# Mutations in an antibody Fv modelled against the phosphocarrier protein NPr

The starting design is an antibody Fv of 229 residues, and the model cannot place it on its target with any confidence. That target is the phosphocarrier protein NPr from Pontiella, and the sequence used may be a single domain of it. All structures, and all judgments of whether binding rises, falls or holds, are computed rather than measured.

Target: MYLREKEGTLDTHSQIVRINSRFGLHMRPAAEISKVASNFDAIVVFYKGVRIAHAHSVVEMLMLGAFHGDELKMTSVGSDAKEALKAIADLLADYSDDQSPQDIDSEAA

Starting design: VH: EVQLVESGGGLVQPGGSLRLSCAASGFTISSYMMHWVRQAPGKGLEWVASIRTDLGVIYYADSVKGRFTISADTSKNTAYLQMNSLRAEDTAVYYCARLGGSPSSGERKYYWGQGTLVTVSS VL: DIQMTQSPSSLSASVGDRVTITCRASQSVLDYVAWYQQKPGKAPKLLIYSASKLQSGVPSRFSGSRSGTDFTLTISSLQPEDFATYYCQQDYSPPLTFGQGTKVEIK

Here is the predicted structure of the unmutated complex.
Amino acid sequence: MYLREKEGTLDTHSQIVRINSRFGLHMRPAAEISKVASNFDAIVVFYKGVRIAHAHSVVEMLMLGAFHGDELKMTSVGSDAKEALKAIADLLADYSDDQSPQDIDSEAA
Amino acid sequence: EVQLVESGGGLVQPGGSLRLSCAASGFTISSYMMHWVRQAPGKGLEWVASIRTDLGVIYYADSVKGRFTISADTSKNTAYLQMNSLRAEDTAVYYCARLGGSPSSGERKYYWGQGTLVTVSS
Amino acid sequence: DIQMTQSPSSLSASVGDRVTITCRASQSVLDYVAWYQQKPGKAPKLLIYSASKLQSGVPSRFSGSRSGTDFTLTISSLQPEDFATYYCQQDYSPPLTFGQGTKVEIK
Repeated sequence: MYLREKEGTLDTHSQIVRINSRFGLHMRPAAEISKVASNFDAIVVFYKGVRIAHAHSVVEMLMLGAFHGDELKMTSVGSDAKEALKAIADLLADYSDDQSPQDIDSEAA
Repeated sequence: EVQLVESGGGLVQPGGSLRLSCAASGFTISSYMMHWVRQAPGKGLEWVASIRTDLGVIYYADSVKGRFTISADTSKNTAYLQMNSLRAEDTAVYYCARLGGSPSSGERKYYWGQGTLVTVSS
Repeated sequence: DIQMTQSPSSLSASVGDRVTITCRASQSVLDYVAWYQQKPGKAPKLLIYSASKLQSGVPSRFSGSRSGTDFTLTISSLQPEDFATYYCQQDYSPPLTFGQGTKVEIK
């Protein structure tokens, strides 16, 4: 759904992304996606079949049930639509790649 | 033209409360992430809080969680920072800002207000 | 949270000198780094956005670059009006954290 305030300039983009994280689209990548998505002038939505999730909503993304290897469609609408998709696609690719169990130090403290 | 005008700063005792306002014109605040950024005298810039009402998201710096509340009244196109349990270290100029990533058109979307001074002193 | 480590904290240079200020992000922020100039009593002024893009109206002696998570602001020939404090900021993800600042003093 698009807000009326953005009707003046609308860019719509979409792409397919694959979930590369060994643990799927879990709390940590969902939280990071939400922060990044919220920082762009765009509304980003994930689709897994008939299920949808707004990228700014951690709860909705967790409810998708997206596992390692799943493909999701992303759509983005707004003046930053293309940039938002690129940032989130790169985040998903980087987060899932070659991370050791200790790449995130917060649990060790 | 885009403008952000802060108000509500002043002198307050430790433990007191103050509400800052950021009146926006030239754009609708409900569609953008709005930020409060502060700068203590002689110190660097510190992000404080952000709100984006169309998405229903709010973020706070750890140093202010539980004491400060960011909000917006979209009918007045105004963002607010309610500051409670104020401490001497909250003394700063508080800026309202609209900051963000790269726009698709290449134009910058970085806007700052003039700042409002908050002094917390006995 | 993404930390931005800026160096040096201060420097002195002569008019005409080339000045380089660096920031390191604690994790990937892609190109989403902005550089600001701030003079006393004023709000920050944007110089560089998206790591290397010059803001309209900013002199061409200012430039920015990125190498991985390392970001650099360069002033190719320092002018008297460039006396100010400079900040980097990541604008990739909230909290939108700032570097500690670099005070540039003209000899």

Residues are numbered sequentially along each chain, not by an antibody convention. Antibody residues are labelled heavy-chain or light-chain. Each design is built on, and compared with, the parent sequence, meaning the best one up to that point.

## Light-chain Y92→L

Light-chain Y92 lies in CDR-L3 and, without a reliable starting pose, has no assignable contacts. By the model's reckoning, the Y92→L variant is a stronger binder than the starting design, and it becomes the parent sequence. Leucine rests against target V36, and its backbone hydrogen-bonds to target N39. A compact aliphatic side chain probably suits this helical surface better than a long phenol.

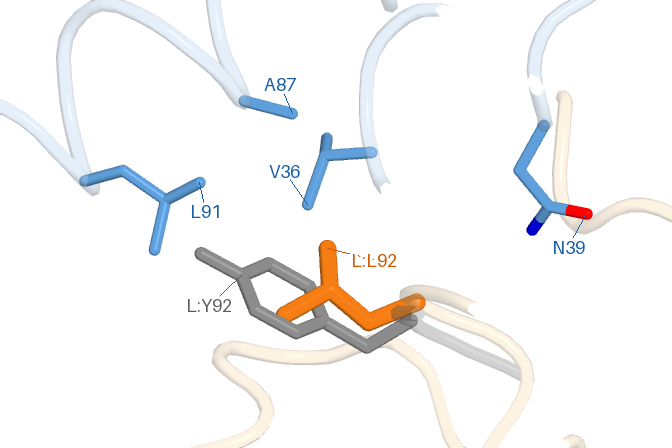
Light-chain Y92→L with target V36, N39, A87 and L91, showing the old side chain in gray, the new one in orange and target residues in blue. Throughout, dashed lines are the polar contacts of just the one model drawn; the text follows the consensus of the predictions, so the two can differ.

## Light-chain D91→N

The adjacent light-chain D91 makes a backbone hydrogen bond to target N39. In simulations of the complex, the D91→N variant is predicted to bind more favorably than the parent sequence, and the mutation is carried forward. The backbone bond persists, and heavy-chain S102 now contacts target F40. Asparagine keeps the shape of aspartate without its charge, which may make it easier to bury against the target.

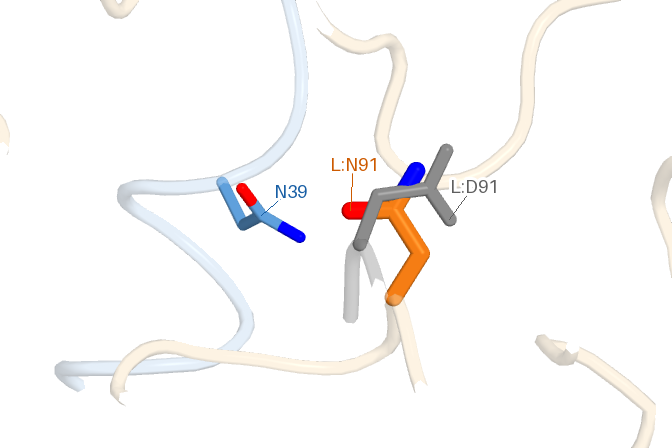
Light-chain D91→N with target N39.

## Light-chain L92→F

Light-chain L92 lies against target V36 and bonds through its backbone to N39. The L92→F variant is expected to show weaker binding than the parent sequence, so leucine stays. Phenylalanine preserves both contacts, but heavy-chain M33 leaves target N39, and heavy-chain K109 loses its salt bridge to target D41 and hydrogen bond to S79. The bulkier ring may shift how the whole Fv sits.

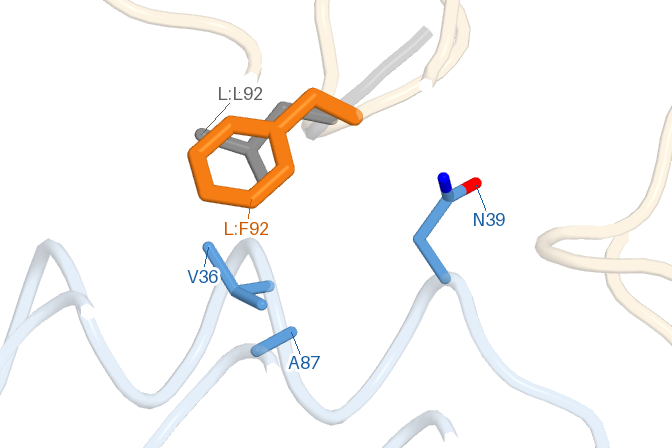
Light-chain L92→F with target V36, N39 and A87.

## Heavy-chain Y59→H

Heavy-chain Y59, in CDR-H2, packs against target K35 and hydrogen-bonds to S38. Against the parent sequence, Y59→H loses on predicted binding and is not kept. Histidine only grazes those residues. Heavy-chain V57 gains contact with target S38, but heavy-chain M33 and S102 part from target N39 and F40, respectively. The smaller ring is probably too short to do tyrosine's work.

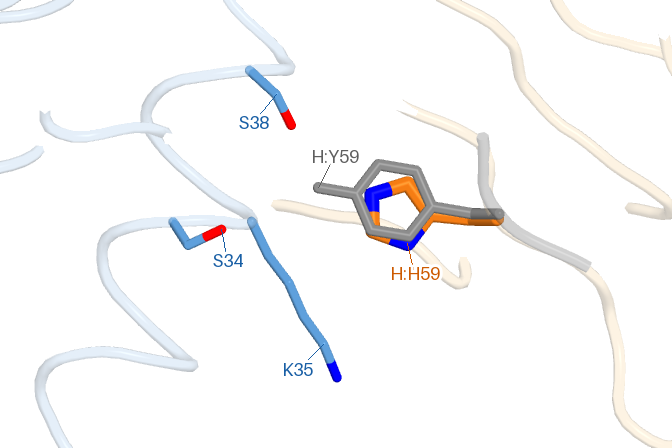
Heavy-chain Y59→H with target S34, K35 and S38.

## Heavy-chain Y59→V

Valine now replaces the same tyrosine, which spans target K35 and S38. Given Y59→V, the model would expect greatly diminished binding, and the parent sequence stands. Valine makes no lasting contact with the target, and the shifts elsewhere match those seen with histidine. With neither a ring nor a polar tip, it apparently cannot reach the helix.

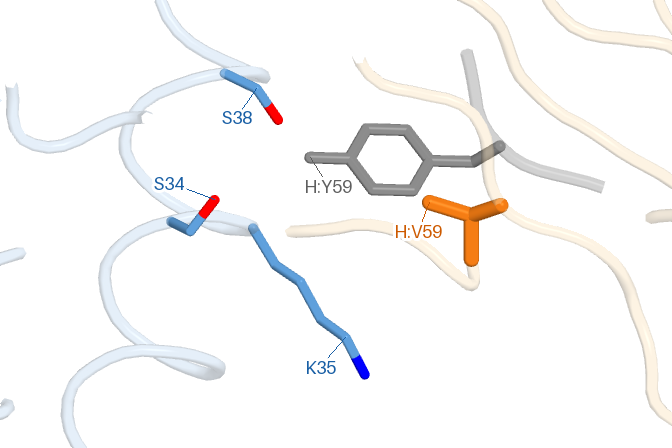
Heavy-chain Y59→V with target S34, K35 and S38.

## Heavy-chain Y59→W

Tryptophan puts a larger ring where heavy-chain Y59 meets target K35 and S38. By the model's reckoning, the Y59→W variant is a weaker binder than the parent sequence, so tyrosine is retained. Tryptophan still covers K35 but makes no hydrogen bond to S38, and heavy-chain K109 loses its bond to target S79. Together, the substitutions here suggest that both tyrosine's reach and its hydroxyl matter.

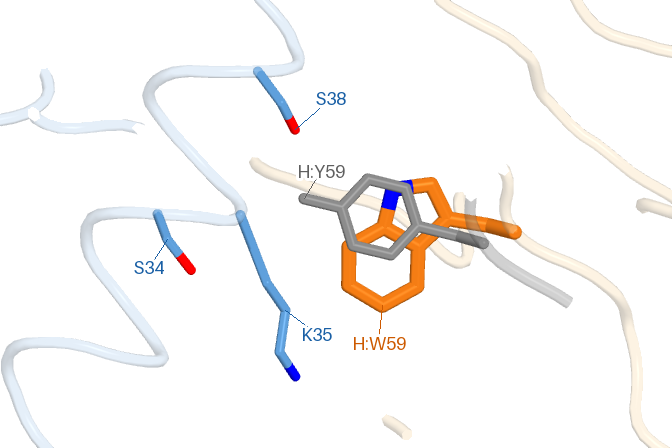
Heavy-chain Y59→W with target S34, K35 and S38.

## Light-chain L92→G

This mutation removes the side chain that light-chain L92 sets against target V36, beside its backbone bond to N39. In simulations, the L92→G variant is predicted to bind far less favorably than the parent sequence and is discarded. The model no longer settles on a pose. Glycine offers V36 no nonpolar side chain and may also loosen the backbone that meets N39.

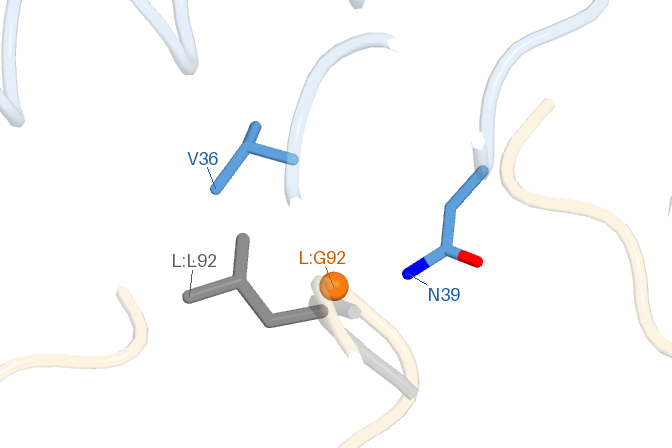
Light-chain L92→G with target V36 and N39.

## Heavy-chain R52→F

Heavy-chain R52, in CDR-H2, hydrogen-bonds to the backbone of target S38, F40 and A42, where a helix gives way to a loop and then a strand. The R52→F variant is expected to show much weaker binding than the parent sequence and is not kept. Its placement on the target is uncertain. A phenyl ring cannot donate hydrogen bonds to backbone carbonyls, so an anchor is probably lost.

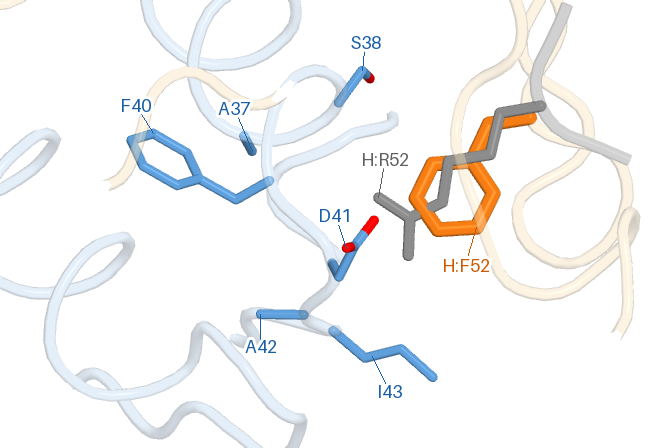
Heavy-chain R52→F with target A37, S38, F40, D41, A42 and I43.

## Heavy-chain L55→S

Heavy-chain L55, also in CDR-H2, sits against target S38 and H56. Against the parent sequence, L55→S loses on computed binding by a wide margin, so leucine remains. Serine touches H56 but not S38, and the contacts of heavy-chain M33 with target N39 and heavy-chain S102 with target F40 disappear. A small polar side chain seems unable to fill the space between S38 and H56.

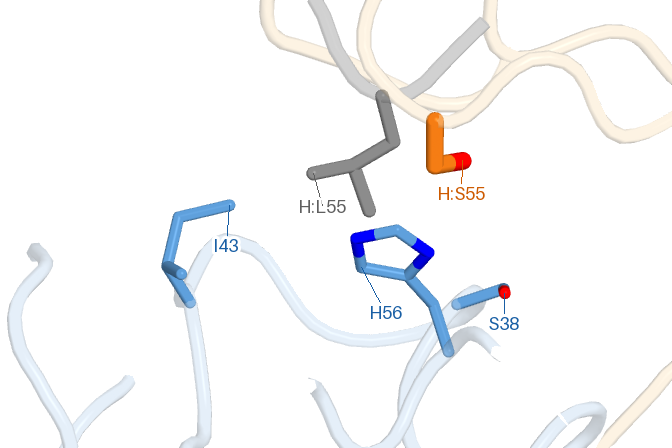
Heavy-chain L55→S with target S38, I43 and H56.

## Heavy-chain G101→E

Heavy-chain G101, in CDR-H3, only brushes target N39 and F40. Given G101→E, the model would expect sharply diminished binding, and the mutation is dropped. Glutamate makes glancing contact with target F40 and D80, while heavy-chain M33 and S102 again lose their contacts with N39 and F40. Repulsion from D80 is a plausible cause, as is the loss of a backbone shape that glycine permits.

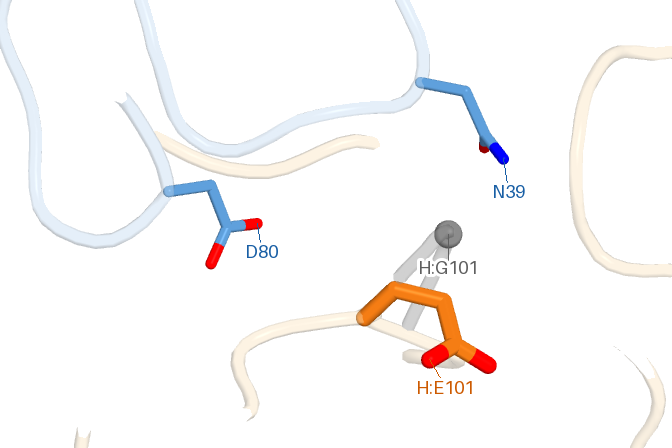
Heavy-chain G101→E with target N39 and D80.

## Heavy-chain R52→K

Lysine preserves the positive charge of heavy-chain R52, the residue bonded to the backbone of target S38, F40 and A42. By the model's reckoning, the R52→K variant is a far weaker binder than the parent sequence, so arginine stays. Lysine merely skims S38 and F40. Heavy-chain S104 gains packing and a hydrogen bond with target E83, but heavy-chain M33 leaves target N39. Charge alone appears insufficient, probably because arginine's flat guanidinium group can bridge carbonyls that lysine's amine cannot.

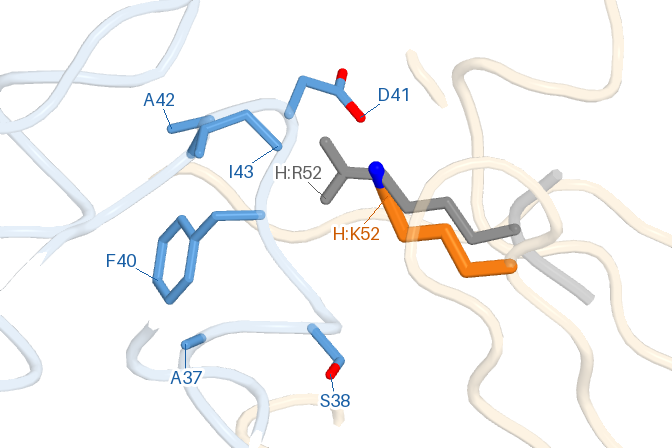
Heavy-chain R52→K with target A37, S38, F40, D41, A42 and I43.

## Heavy-chain I29→F and M33→A

Both mutations fall in CDR-H1, where heavy-chain I29 has no stable target contact and heavy-chain M33 packs against target S38 and N39. In simulations, the double variant is predicted to bind less favorably than the parent sequence, and neither mutation is kept. F29 also stays clear of the target, while A33 trades methionine's packing for a backbone hydrogen bond to target D41. Heavy-chain V57 reaches target S38, and heavy-chain S102 leaves target F40. The lost methionine packing could explain the result, but F29 might also distort the loop, and the effects cannot be separated.

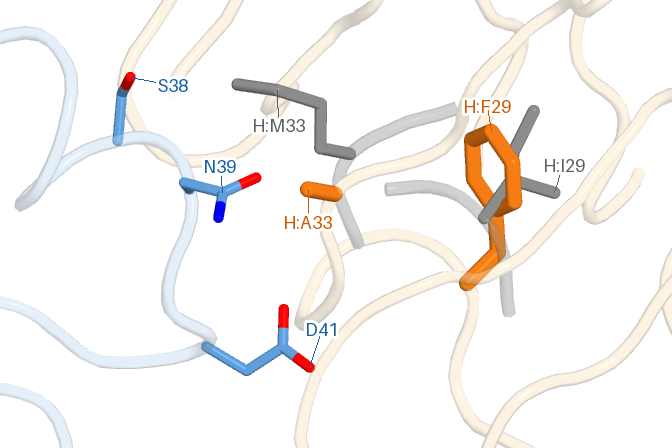
Heavy-chain M33→A and I29→F with target S38, N39 and D41.

## Heavy-chain L55→F and light-chain L92→Y

Aromatic rings replace heavy-chain L55, which touches target S38 and H56, and light-chain L92, which meets target V36 and N39. This variant is expected to show weaker binding than the parent sequence, and both leucines are retained. F55 keeps its contacts and adds target I43, while Y92 keeps V36 but loses the backbone bond to N39. Heavy-chain Y32, M33 and R52 lose contact with target D41, N39 and A42, respectively. The added bulk may displace the Fv, though this design cannot assign that to either ring.

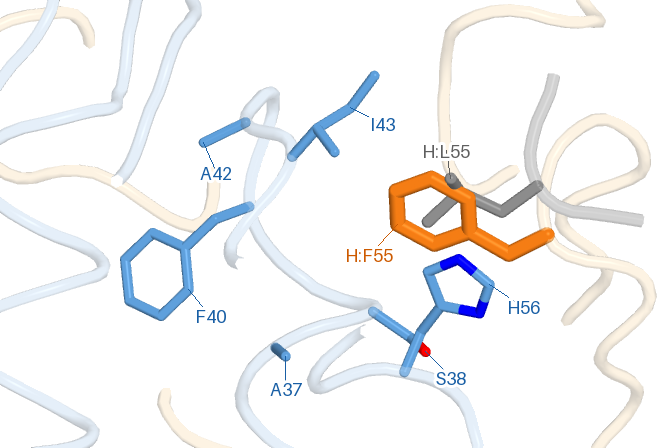
Heavy-chain L55→F with target A37, S38, F40, A42, I43 and H56.

## Light-chain L92→Y

Here tyrosine alone replaces the leucine that meets target V36 and N39. Against the parent sequence, L92→Y loses on predicted binding and is not adopted. Tyrosine again touches V36 without the backbone bond to N39, and heavy-chain M33 also loses N39. This mutation could therefore account for the preceding result, leaving the effect of heavy-chain L55→F unresolved. Light-chain position 92 appears to prefer a medium-sized aliphatic side chain to either a ring or none.

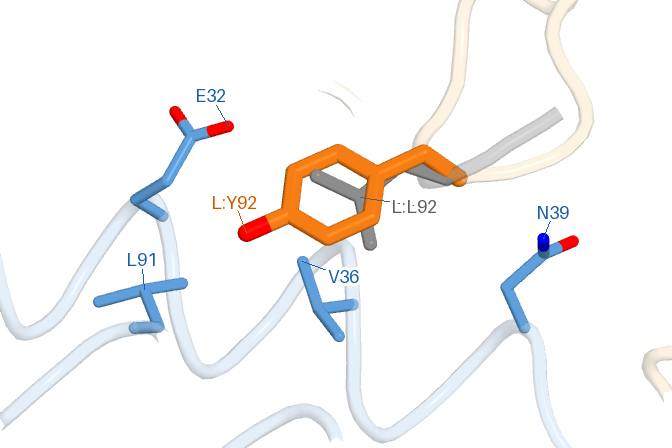
Light-chain L92→Y with target E32, V36, N39 and L91.

## Light-chain Y32→M

Light-chain Y32, in CDR-L1, lies against target F40 and A87. Given Y32→M, the model would expect essentially unaltered binding, and the parent sequence stands. Methionine retains only F40. Heavy-chain R108 gains a salt bridge to target D80, and light-chain N91 gains a hydrogen bond to target N39. Meanwhile, heavy-chain M33, S102 and K109 lose their contacts with target N39, F40 and D41, respectively. These changes may offset one another, and covering F40 does not seem to require a ring.

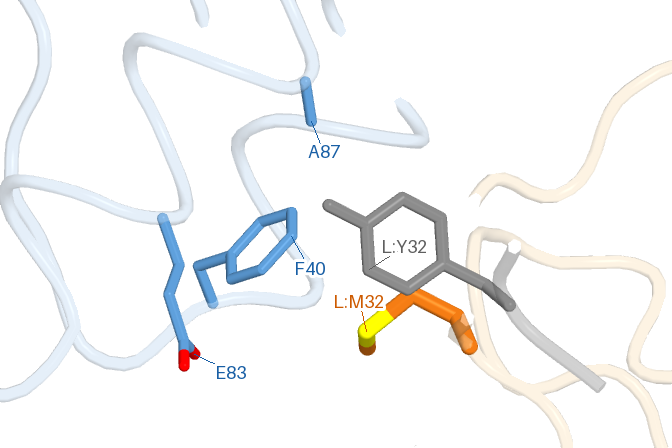
Light-chain Y32→M with target F40, E83 and A87.

## Heavy-chain Y32→S and light-chain L30→S

Heavy-chain Y32, in CDR-H1, packs against target D41, and light-chain L30, in CDR-L1, against target D90. By the model's reckoning, the double serine variant is a stronger binder than the parent sequence, and both mutations are carried forward. Heavy-chain S32 hydrogen-bonds to D41, and light-chain S30 to target K86 and D90. Heavy-chain G101 and S102 gain backbone bonds to target D80, although S102 leaves target F40 and heavy-chain K109 loses target D41 and S79. Small hydroxyl groups probably suit these charged patches better than bulky, largely nonpolar side chains, but neither mutation can be credited alone.

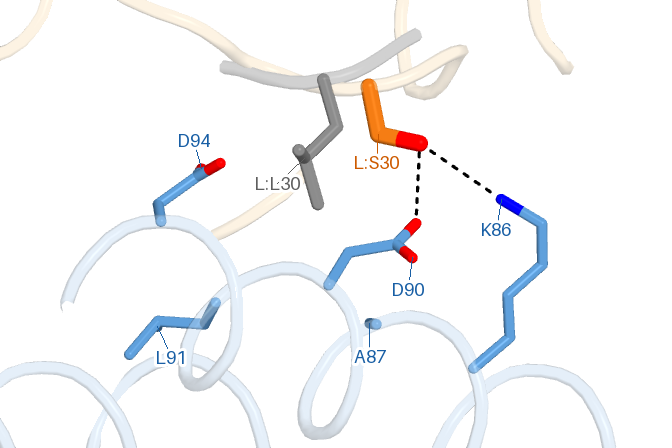
Light-chain L30→S with target K86, A87, D90, L91 and D94.

## Light-chain S93→Q

Light-chain S93, in CDR-L3, contacts target K35 and V36. In simulations, the S93→Q variant is predicted to bind about as favorably as the parent sequence, so serine stays. Glutamine keeps both contacts and adds a hydrogen bond to target E32. However, heavy-chain G101 and S102 lose their backbone bonds to target D80, and light-chain Y32 leaves target A87. The new bond may simply balance these losses.

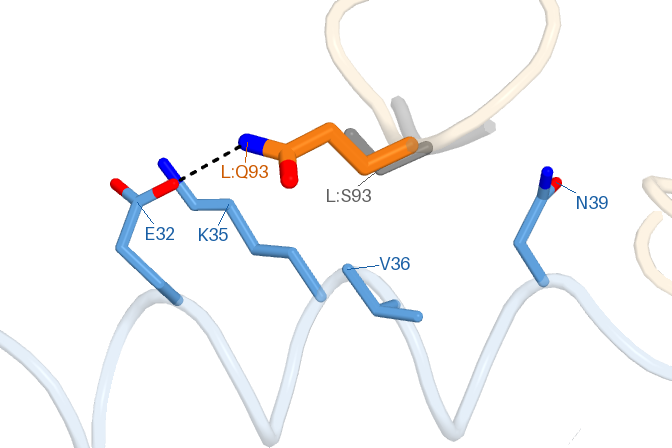
Light-chain S93→Q with target E32, K35, V36 and N39.

## The final design and what NPr favors

The best design carries light-chain L30→S, D91→N and Y92→L together with heavy-chain Y32→S. It is predicted to bind far better than the starting design, and its interface is modelled with confidence.

Final design: VH: EVQLVESGGGLVQPGGSLRLSCAASGFTISSSMMHWVRQAPGKGLEWVASIRTDLGVIYYADSVKGRFTISADTSKNTAYLQMNSLRAEDTAVYYCARLGGSPSSGERKYYWGQGTLVTVSS VL: DIQMTQSPSSLSASVGDRVTITCRASQSVSDYVAWYQQKPGKAPKLLIYSASKLQSGVPSRFSGSRSGTDFTLTISSLQPEDFATYYCQQNLSPPLTFGQGTKVEIK

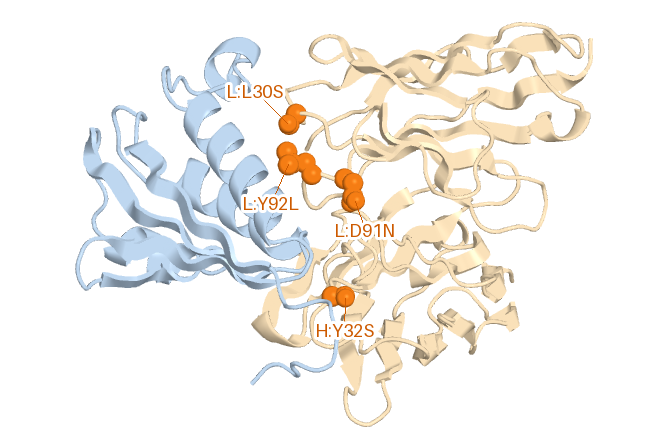
The whole final complex, with the target in pale blue, the binder in pale orange and side chains that differ from the start as orange spheres.

The predictions favor an interface centered on target K35 through A42. Along the helix, they favor leucine at light-chain 92 against V36, a neutral asparagine at light-chain 91 bonded to N39, and tyrosine at heavy-chain 59 against K35. Where the helix ends, they favor arginine at heavy-chain 52 to hold the target backbone. Nonpolar packing comes from heavy-chain M33 on S38, heavy-chain L55 on H56 and light-chain P94 on K35 and N39.

Around this core, the charged target residues appear to prefer polar partners. Heavy-chain S32 and R98 meet D41 through a hydrogen bond and a salt bridge, respectively, light-chain S30 bonds to K86 and D90, and the backbone of heavy-chain G101 and S102 bonds to D80. There is some latitude at light-chain 32, which accepts methionine over F40, and at light-chain 93, which accepts glutamine.

The predictions disfavor aromatic rings or glycine at light-chain 92, acidic side chains at light-chain 91 or heavy-chain 101, and serine at heavy-chain 55. They also disfavor every replacement tried for heavy-chain R52 and Y59, even the chemically similar ones.